# Mutational analysis of a nanobody against a nuclear transport factor 2 family protein

The target is a nuclear transport factor 2 family protein from a Gammaproteobacteria bacterium.

Target sequence: MSRTSDIAEVRSIIEKYIQGSGTGDAELLRSIFHKDAVMMGAMGDDSMEGTPEPFFKMVDDAPPLLDSGADYLAEIVDIQVFGKAAIATLSEEGFFGMGFVDSFHLLNTDGEWKITSKVFNRD

Starting nanobody, numbered sequentially: QVQLQESGGGLVQAGGSLRLSCAASGNISSDDMMGWYRQAPGKEREFVAGISDDRTEYADSVKGRFTISRDNAKNTVYLQMNSLKPEDTAVYYCAALLFTDMYLYWGQGTQVTVSS

Structure prediction before any mutation:
């Protein structure tokens, strides 16, 4: 598998993250996260520490960002692939009125890329 | 665990103003998001305005007309609505997203009706 092909596959995973967040598709989000994934972040002096499950539930319970009149925008800032491991950076705006920078780690297991961690900071 | 109570809705003429209030009880910090959504008859609930710490965000349809603010001492968020239009007629819901648990809390809603 070439590095160019791996970058395209990782990009596809992050694009599904954007789609899931924007359309409120928690099932799509669950599909791209590893079963043992962690999710942590900072919002001012507060922190979130744990798994992505609370995030999936919130996405499922809330009005979809794109349908709710919010100006949700996301831009993939960087993707780097190191064999079967990868990193990616995403900039988001309009997520419930907030902006975030997200850092992702990904792992390829048996030809399948999954997000193993998300670490974020509120702008 | 967090309870939200809206007030200040009512009937107003086009071009008029209203101020909505949302009092929060429970463990909520200035870093958590508080904001307003609205739902007109037959439409989806849509984002209006949000505040987290000192940062604010507005839907395009209300920019320049609505202002969100917060009084941390009273644990209360406000929506000042100016230059109201009939299109602003909706039930307005206060919302809070607690960062530490990623849970979205809703108020009961307050009706705003703008007559021409």
């Amino acid at each position: 598998m070439s590095r160019t092909s791996d970058i395209a596959e990782v990009r596809s995973i992050i694009e599904k993250y954007i789609q899931g967040s924007g359309t409120g598709d928690a099932e799509l989000l669950r599909s791209i996260f590893h079963k043992d994934a962690v999710m942590m972040g900072a919002m001012g002096d507060d922190s979130m520490e744990g798994t992505p499950e609370p995030f999936f539930k919130m996405v499922d319970d809330a009005p979809p960002l794109l349908d709710s009149g919010a100006d949700y925008l996301a831009e993939i800032v960087d993707i780097q692939v190191f064999g079967k491991a990868a990193i990616a950076t995403l900039s988001e705006e309009g997520f419930f009125g907030m902006g975030f920078v997200d850092s992702f780690h990904l792992l390829n297991t048996d030809g399948e890329w999954k997000i193993t961690s998300k670490v974020f900071n509120r702008d | 665990q967090v309870q939200l109570q809206e007030s200040g809705g009512g009937l107003v003429q086009a071009g008029g103003s209203l101020r909505l209030s949302c009092a929060a009880s429970g463990n909520i910090s200035s870093d958590d998001m508080m904001g307003w959504y609205r739902q007109a008859p037959g439409k989806e609930r849509e984002f209006v305005a949000g505040i987290s710490d000192d940062r604010t965000e507005y839907a395009d349809s209300v920019k320049g007309r609505f202002t969100i603010s917060r009084d941390n001492a009273k644990n209360t968020v406000y929506l000042q609505m100016n230059s109201l239009k009939p299109e602003d007629t909706a039930v307005y819901y206060c919302a809070a997203l607690l960062f530490t648990d990623m849970y979205l809390y809703w108020g009961q809603g307050t009706q705003v009706t703008v007559s021409s």

All structures and effects on binding described here come from computation rather than experiment.

## The CDR loops and the target surface

The variant carrying L97D and L104E in CDR3 likely engages the target far more weakly than the starting design, which remains the incumbent. Binder L97 originally rests on target F96, and L104 on target A62. With both replaced, no reliable pose emerges. Carboxylates presumably suit this nonpolar surface poorly, although neither mutation can be blamed individually.

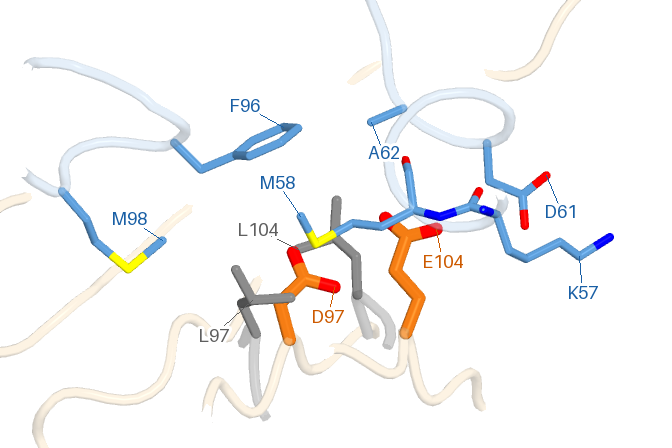
L97D and L104E near target M58, A62 and F96, with old side chains in gray, new ones in orange and target residues in blue. Here and below, any dashes link polar atoms that lie close in one sampled model; the text follows the consensus of the predictions, so the two can differ.

Computationally, the binder carrying D31Y in CDR1 binds less favorably than the incumbent. The aspartate lies against target M43, G44 and D46, hydrogen-bonds to the backbone of target D45 and forms a salt bridge with target R122. The variant cannot be placed with confidence, perhaps because the ring is too bulky for this site.

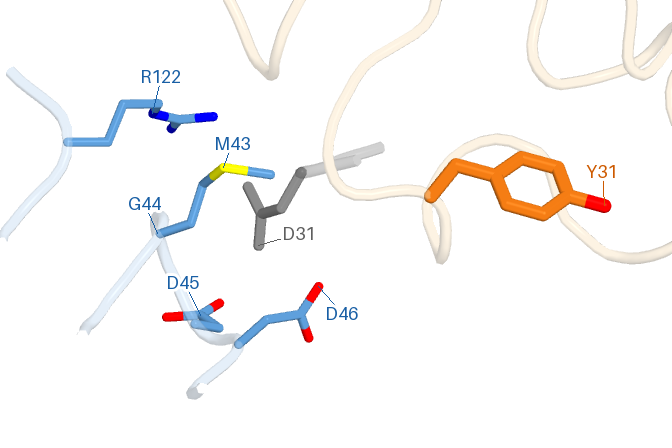
D31Y laid onto the earlier pose, beside target M43, G44, D45, D46 and R122.

The predicted binding call for R55I in CDR2 is a large gain, and this variant becomes the incumbent. Arginine touches target D123 and hydrogen-bonds to its backbone, whereas isoleucine settles against target M98. Binder M33 also gains target M43 and F100, and binder Y37 reaches target F96. This added hydrophobic packing appears to outweigh the loss of the binder's D31 salt bridge and its F47 contacts with target S68 and A70.

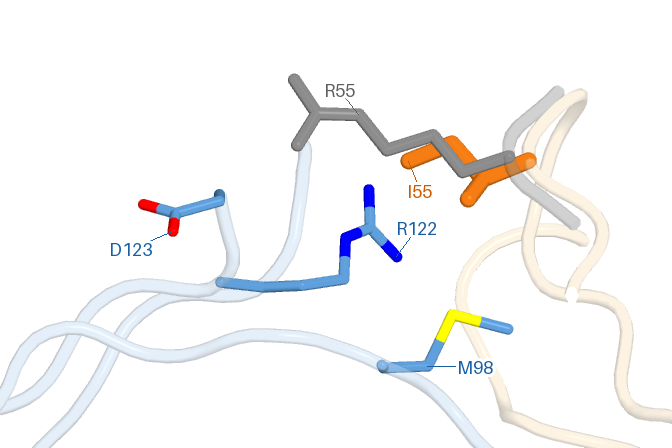
R55I with target M98, R122 and D123.

With S29T in CDR1, engagement likely fades sharply, and serine is kept. Both residues hydrogen-bond to target D46, so the contacts do not explain why an extra methyl group costs so much.

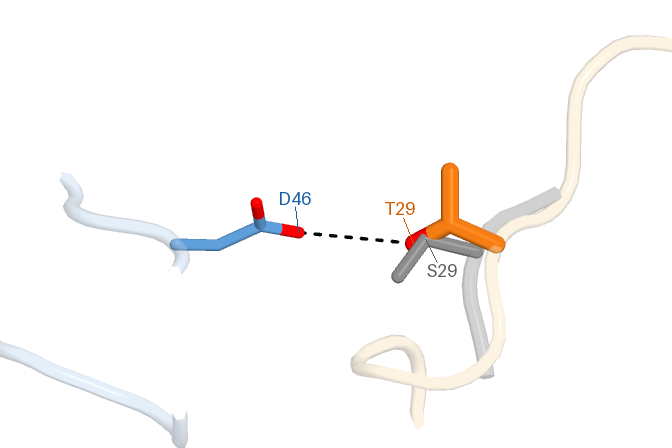
S29T beside target D46.

In the calculations, the binder carrying D101E in CDR3 compares unfavorably with the incumbent. Either acid only grazes target P54. Elsewhere, binder D31 recovers its salt bridge and F47 its contact with target A70, but binder Y37 and A95 part from target F96, which may account for the decline.

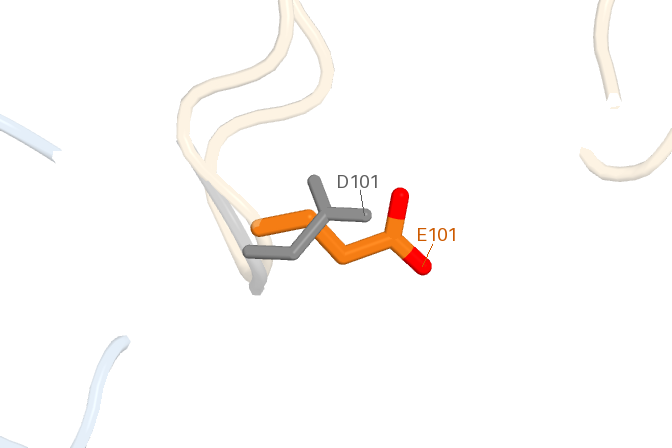
D101E, with no target residue near enough to draw.

## The surface around target F96

For L104Q in CDR3, the modelled binding call is a loss. Leucine spans target A62 and F96, while glutamine retains only F96. Binder M102 also leaves target P54 and F55. New contacts, including one between binder Y103 and target D61, seemingly fail to compensate, suggesting that position 104 prefers a nonpolar side chain.

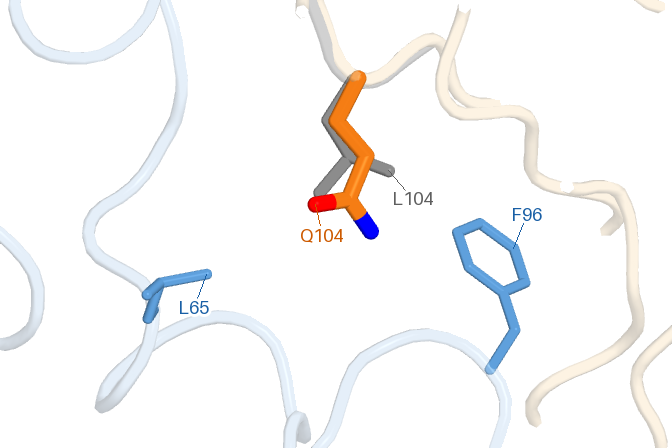
L104Q near target L65 and F96, with the old binder laid onto the new pose.

The variant combining G35R in CDR1 with I51Y in CDR2 likely engages much more weakly. Arginine presses on target F96, which glycine scarcely reaches, and tyrosine loses the faint contact that isoleucine makes with target M98. The pose shifts and, despite some new contacts, the M33 and Y37 packing that the binder acquired with R55I disappears. Added bulk at either position could be responsible.

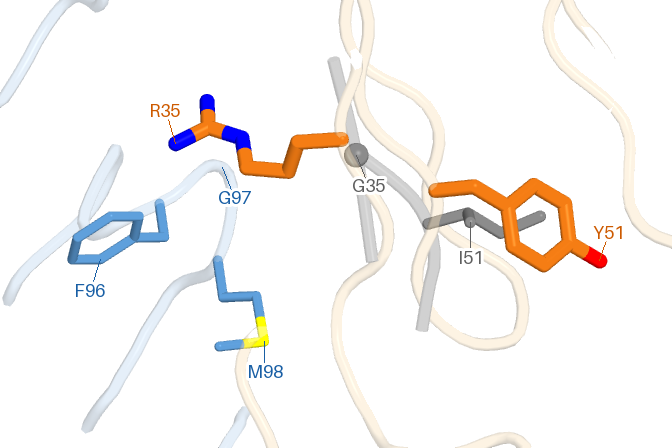
G35R and I51Y with target F96, G97 and M98.

## The strands carrying target M43 and M98

Computationally, the binder carrying F99V in CDR3 binds more favorably than the incumbent and replaces it. Valine keeps the contacts with target M43, D46, S47 and M48 but gives up the ring's reach to target G41, A42 and F120. Binder L97 gains target F95, while binder M102 loses target F55. The smaller residue may let the loop settle differently.

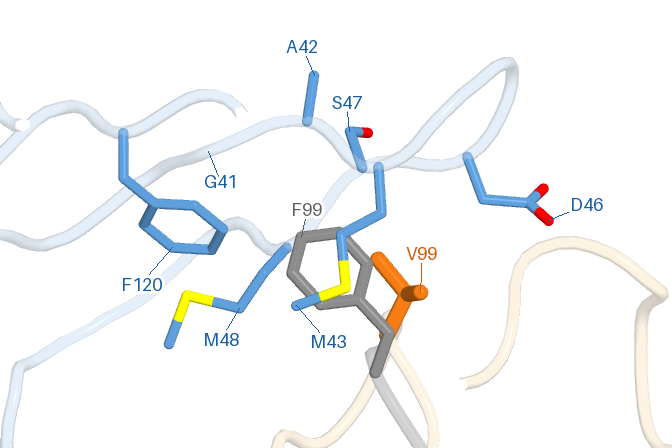
F99V among target G41, A42, M43, D46, S47, M48 and F120.

The computed binding call for E57G in CDR2 is a gain, and the mutation is carried forward. Glutamate lies against target G97 and M98, whereas glycine merely brushes G97. Since no new contact appears, the benefit plausibly comes from removing a charge from a nonpolar surface.

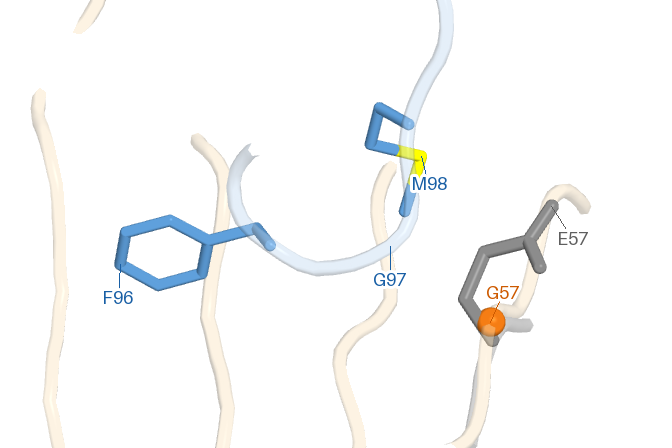
E57G beside target F96, G97 and M98.

With D31I in CDR1, engagement likely remains steady, and the incumbent stands. Isoleucine keeps none of the aspartate's contacts, and binder S29 loses its hydrogen bond to target D46. Other residues seem to compensate, as binder D32 meets target M43 and D46 and binder D53 forms a salt bridge with target R122. Aspartate thus appears replaceable here, though not by tyrosine.

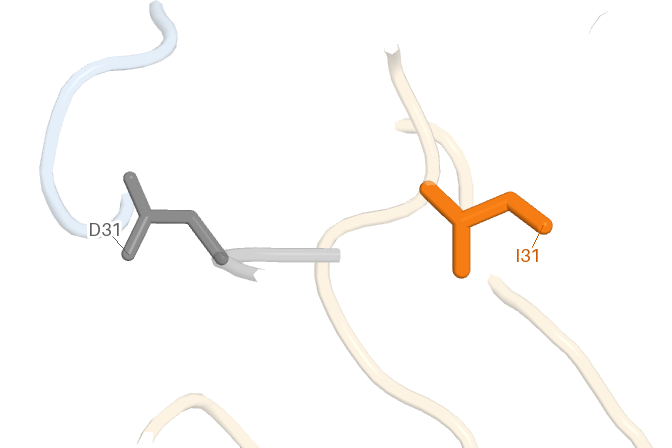
D31I, with the old binder laid onto the new pose and no target residue near enough to draw.

The binder carrying I55L in CDR2 is computed to bind comparably to the incumbent, so isoleucine stays. Leucine preserves the contact with target M98 and adds target R122, suggesting that either aliphatic shape serves.

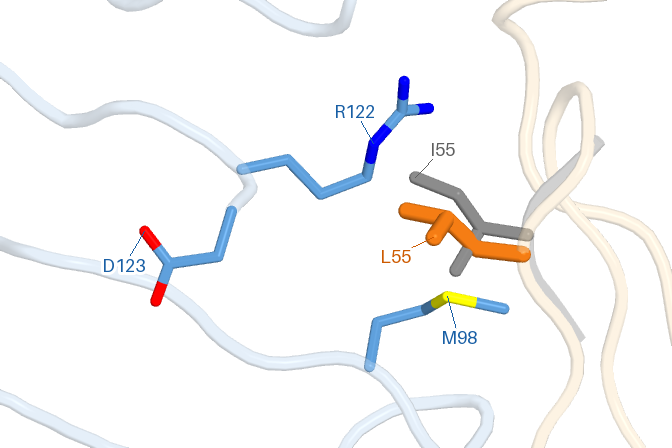
I55L with target M98, R122 and D123.

The predicted binding call for M34Y in CDR1 is no change, and the mutation is not adopted. Both residues only skim target F96. Binder D31 regains its salt bridge and close approaches between binder and target acids ease, while binder M102 loses target P54, with no apparent net benefit.

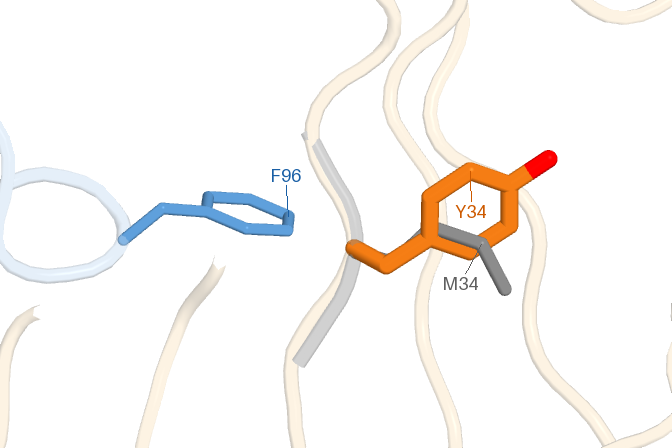
M34Y near target F96.

When M33L in CDR1 accompanies G57T in CDR2, engagement likely holds steady, and neither is retained. Leucine keeps target M43, F96 and M98 but lacks methionine's reach to target F95 and F100. Threonine hydrogen-bonds to the backbone of target F96 and lies against target G97 and M98. The effects may cancel, or both may be small.

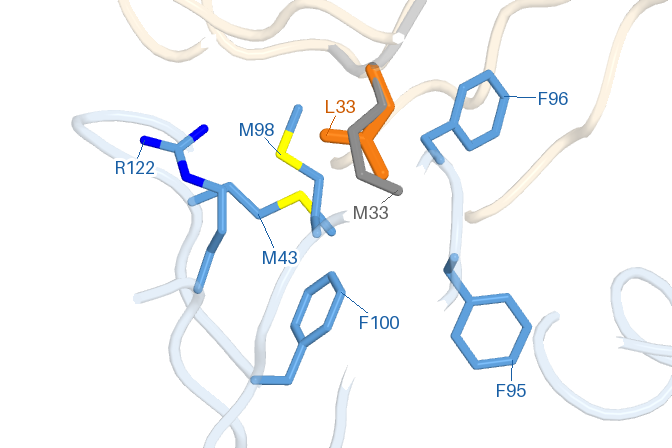
M33L among target M43, F95, F96, M98, F100 and R122.

## CDR2 and CDR3 across the target face

Computationally, the binder carrying S52R in CDR2 and L97R in CDR3 binds far less favorably than the incumbent. Binder S52 touches target M98 and hydrogen-bonds to target R122, while binder L97 sits against target F95 and F96. The variant yields no dependable pose, and a long cationic side chain could disrupt either site.

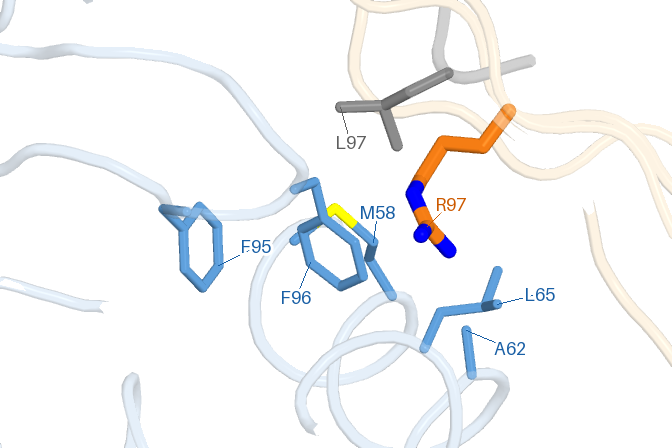
L97R near target M58, A62, L65, F95 and F96.

For V99F with Y103K, both in CDR3, the modelled binding call is no change, leaving the incumbent in place. Phenylalanine recovers target G41, A42 and F120, and neither residue at 103 contacts the target consistently. Binder M102 regains target F55 as binder R45 loses target P63. Because valine was favored earlier, lysine may be offsetting the reversion, but its effect is not isolated.

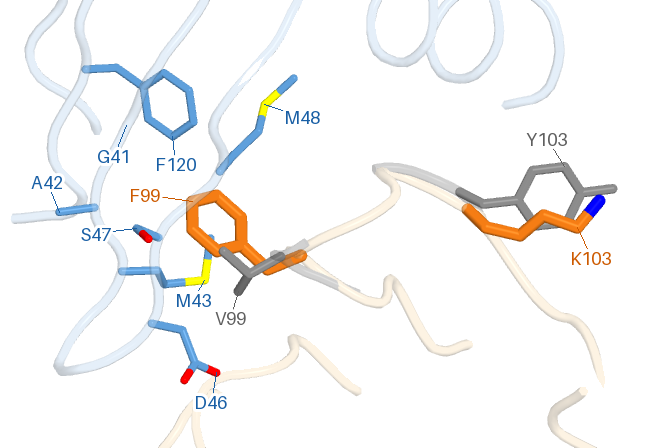
V99F and Y103K, with target G41, A42, M43, D46, S47, M48 and F120.

With S52R alone, engagement likely fades steeply. Again no trustworthy pose is found, so this mutation is damaging even without L97R. Replacing the small hydroxyl partner of target R122 with another arginine probably brings both crowding and charge repulsion.

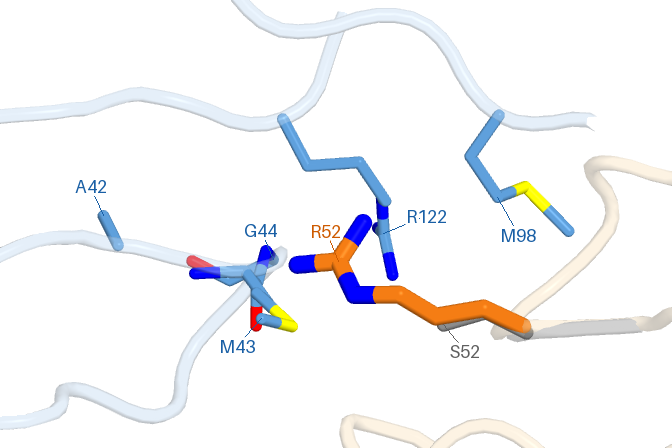
S52R laid onto the earlier pose, near target M43, M98 and R122.

## The rim of the interface

In the calculations, the binder carrying S29R in CDR1 binds comparably to the incumbent, which is retained. The hydrogen bond to target D46 gives way to packing and a salt bridge, and binder D53 pairs with target R122. Complementary charge appears to be tolerated without reward, possibly because water competes for these groups.

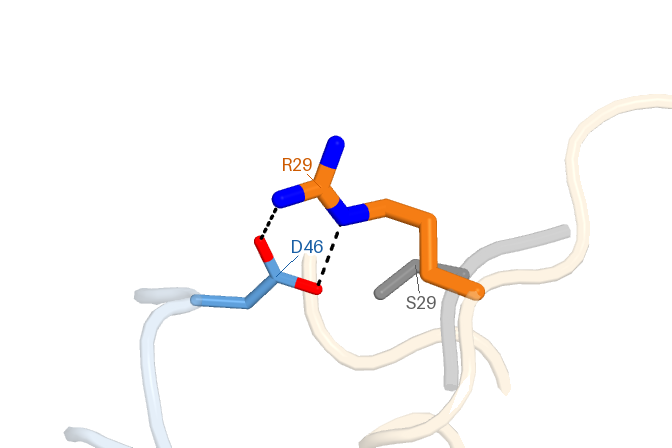
S29R beside target D46.

The computed binding call for T56S in CDR2 is no change, and threonine stays. Both residues make only glancing contact with target M98, so the methyl group probably contributes little.

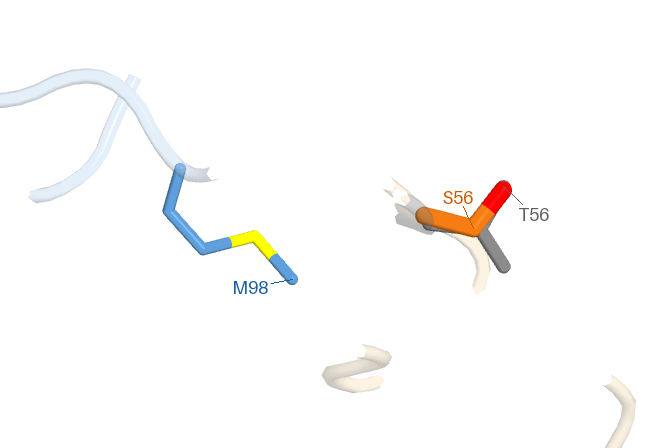
T56S near target M98.

With D101T and Y103K together in CDR3, engagement likely intensifies, and the variant becomes the incumbent. Position 101 still only grazes target P54, and 103 still has no stable partner, but binder M102 between them regains target F55. An indirect effect on loop shape or charge is plausible, although neither mutation can be credited alone.

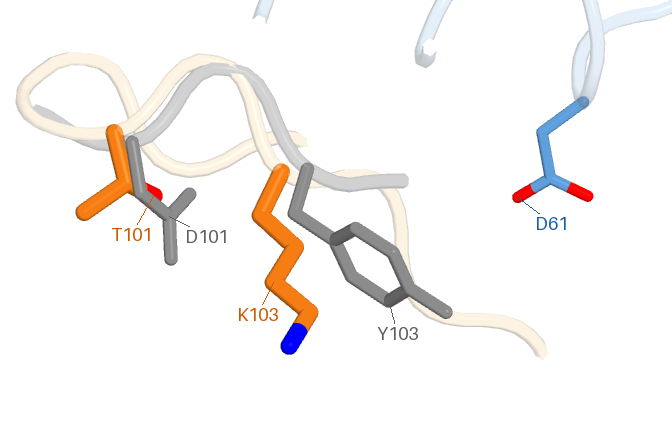
D101T and Y103K with target D61.

## The interface as a whole

The best design carries R55I, E57G, F99V, D101T and Y103K. It is predicted to bind far better than the starting nanobody, through a confidently modelled interface.

Final sequence: QVQLQESGGGLVQAGGSLRLSCAASGNISSDDMMGWYRQAPGKEREFVAGISDDITGYADSVKGRFTISRDNAKNTVYLQMNSLKPEDTAVYYCAALLVTTMKLYWGQGTQVTVSS

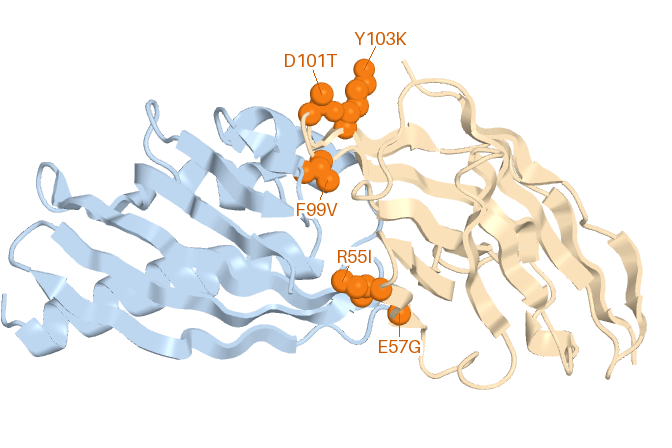
The final complex, with the target in pale blue, the binder in pale orange and the mutated side chains as orange spheres.

The predictions favor a binder that covers target F95, F96, M98 and F100 with hydrophobic side chains. Binder M33, I55, A95, L97 and L104 supply this cover, together with framework Y37 and F47. Position 55 accepts isoleucine or leucine, and a small uncharged residue suits 57. On the neighboring surface, binder V99 provides compact packing against target M43, and binder M102 reaches target M48, P54 and F55, with T101 and K103 favored as a flanking pair.

Among the polar contacts, the predictions favor serine at binder position 52, opposite target R122, and serine or arginine at 29, opposite target D46. They disfavor threonine at 29, tyrosine at 31, arginine at 52, glutamate at 101 and glutamine at 104, as well as paired acids at 97 and 104 and the bulky combination of G35R with I51Y. Extra salt bridges bring no consistent predicted benefit, so they are a poor reason to sacrifice nonpolar packing around target F96 and M98.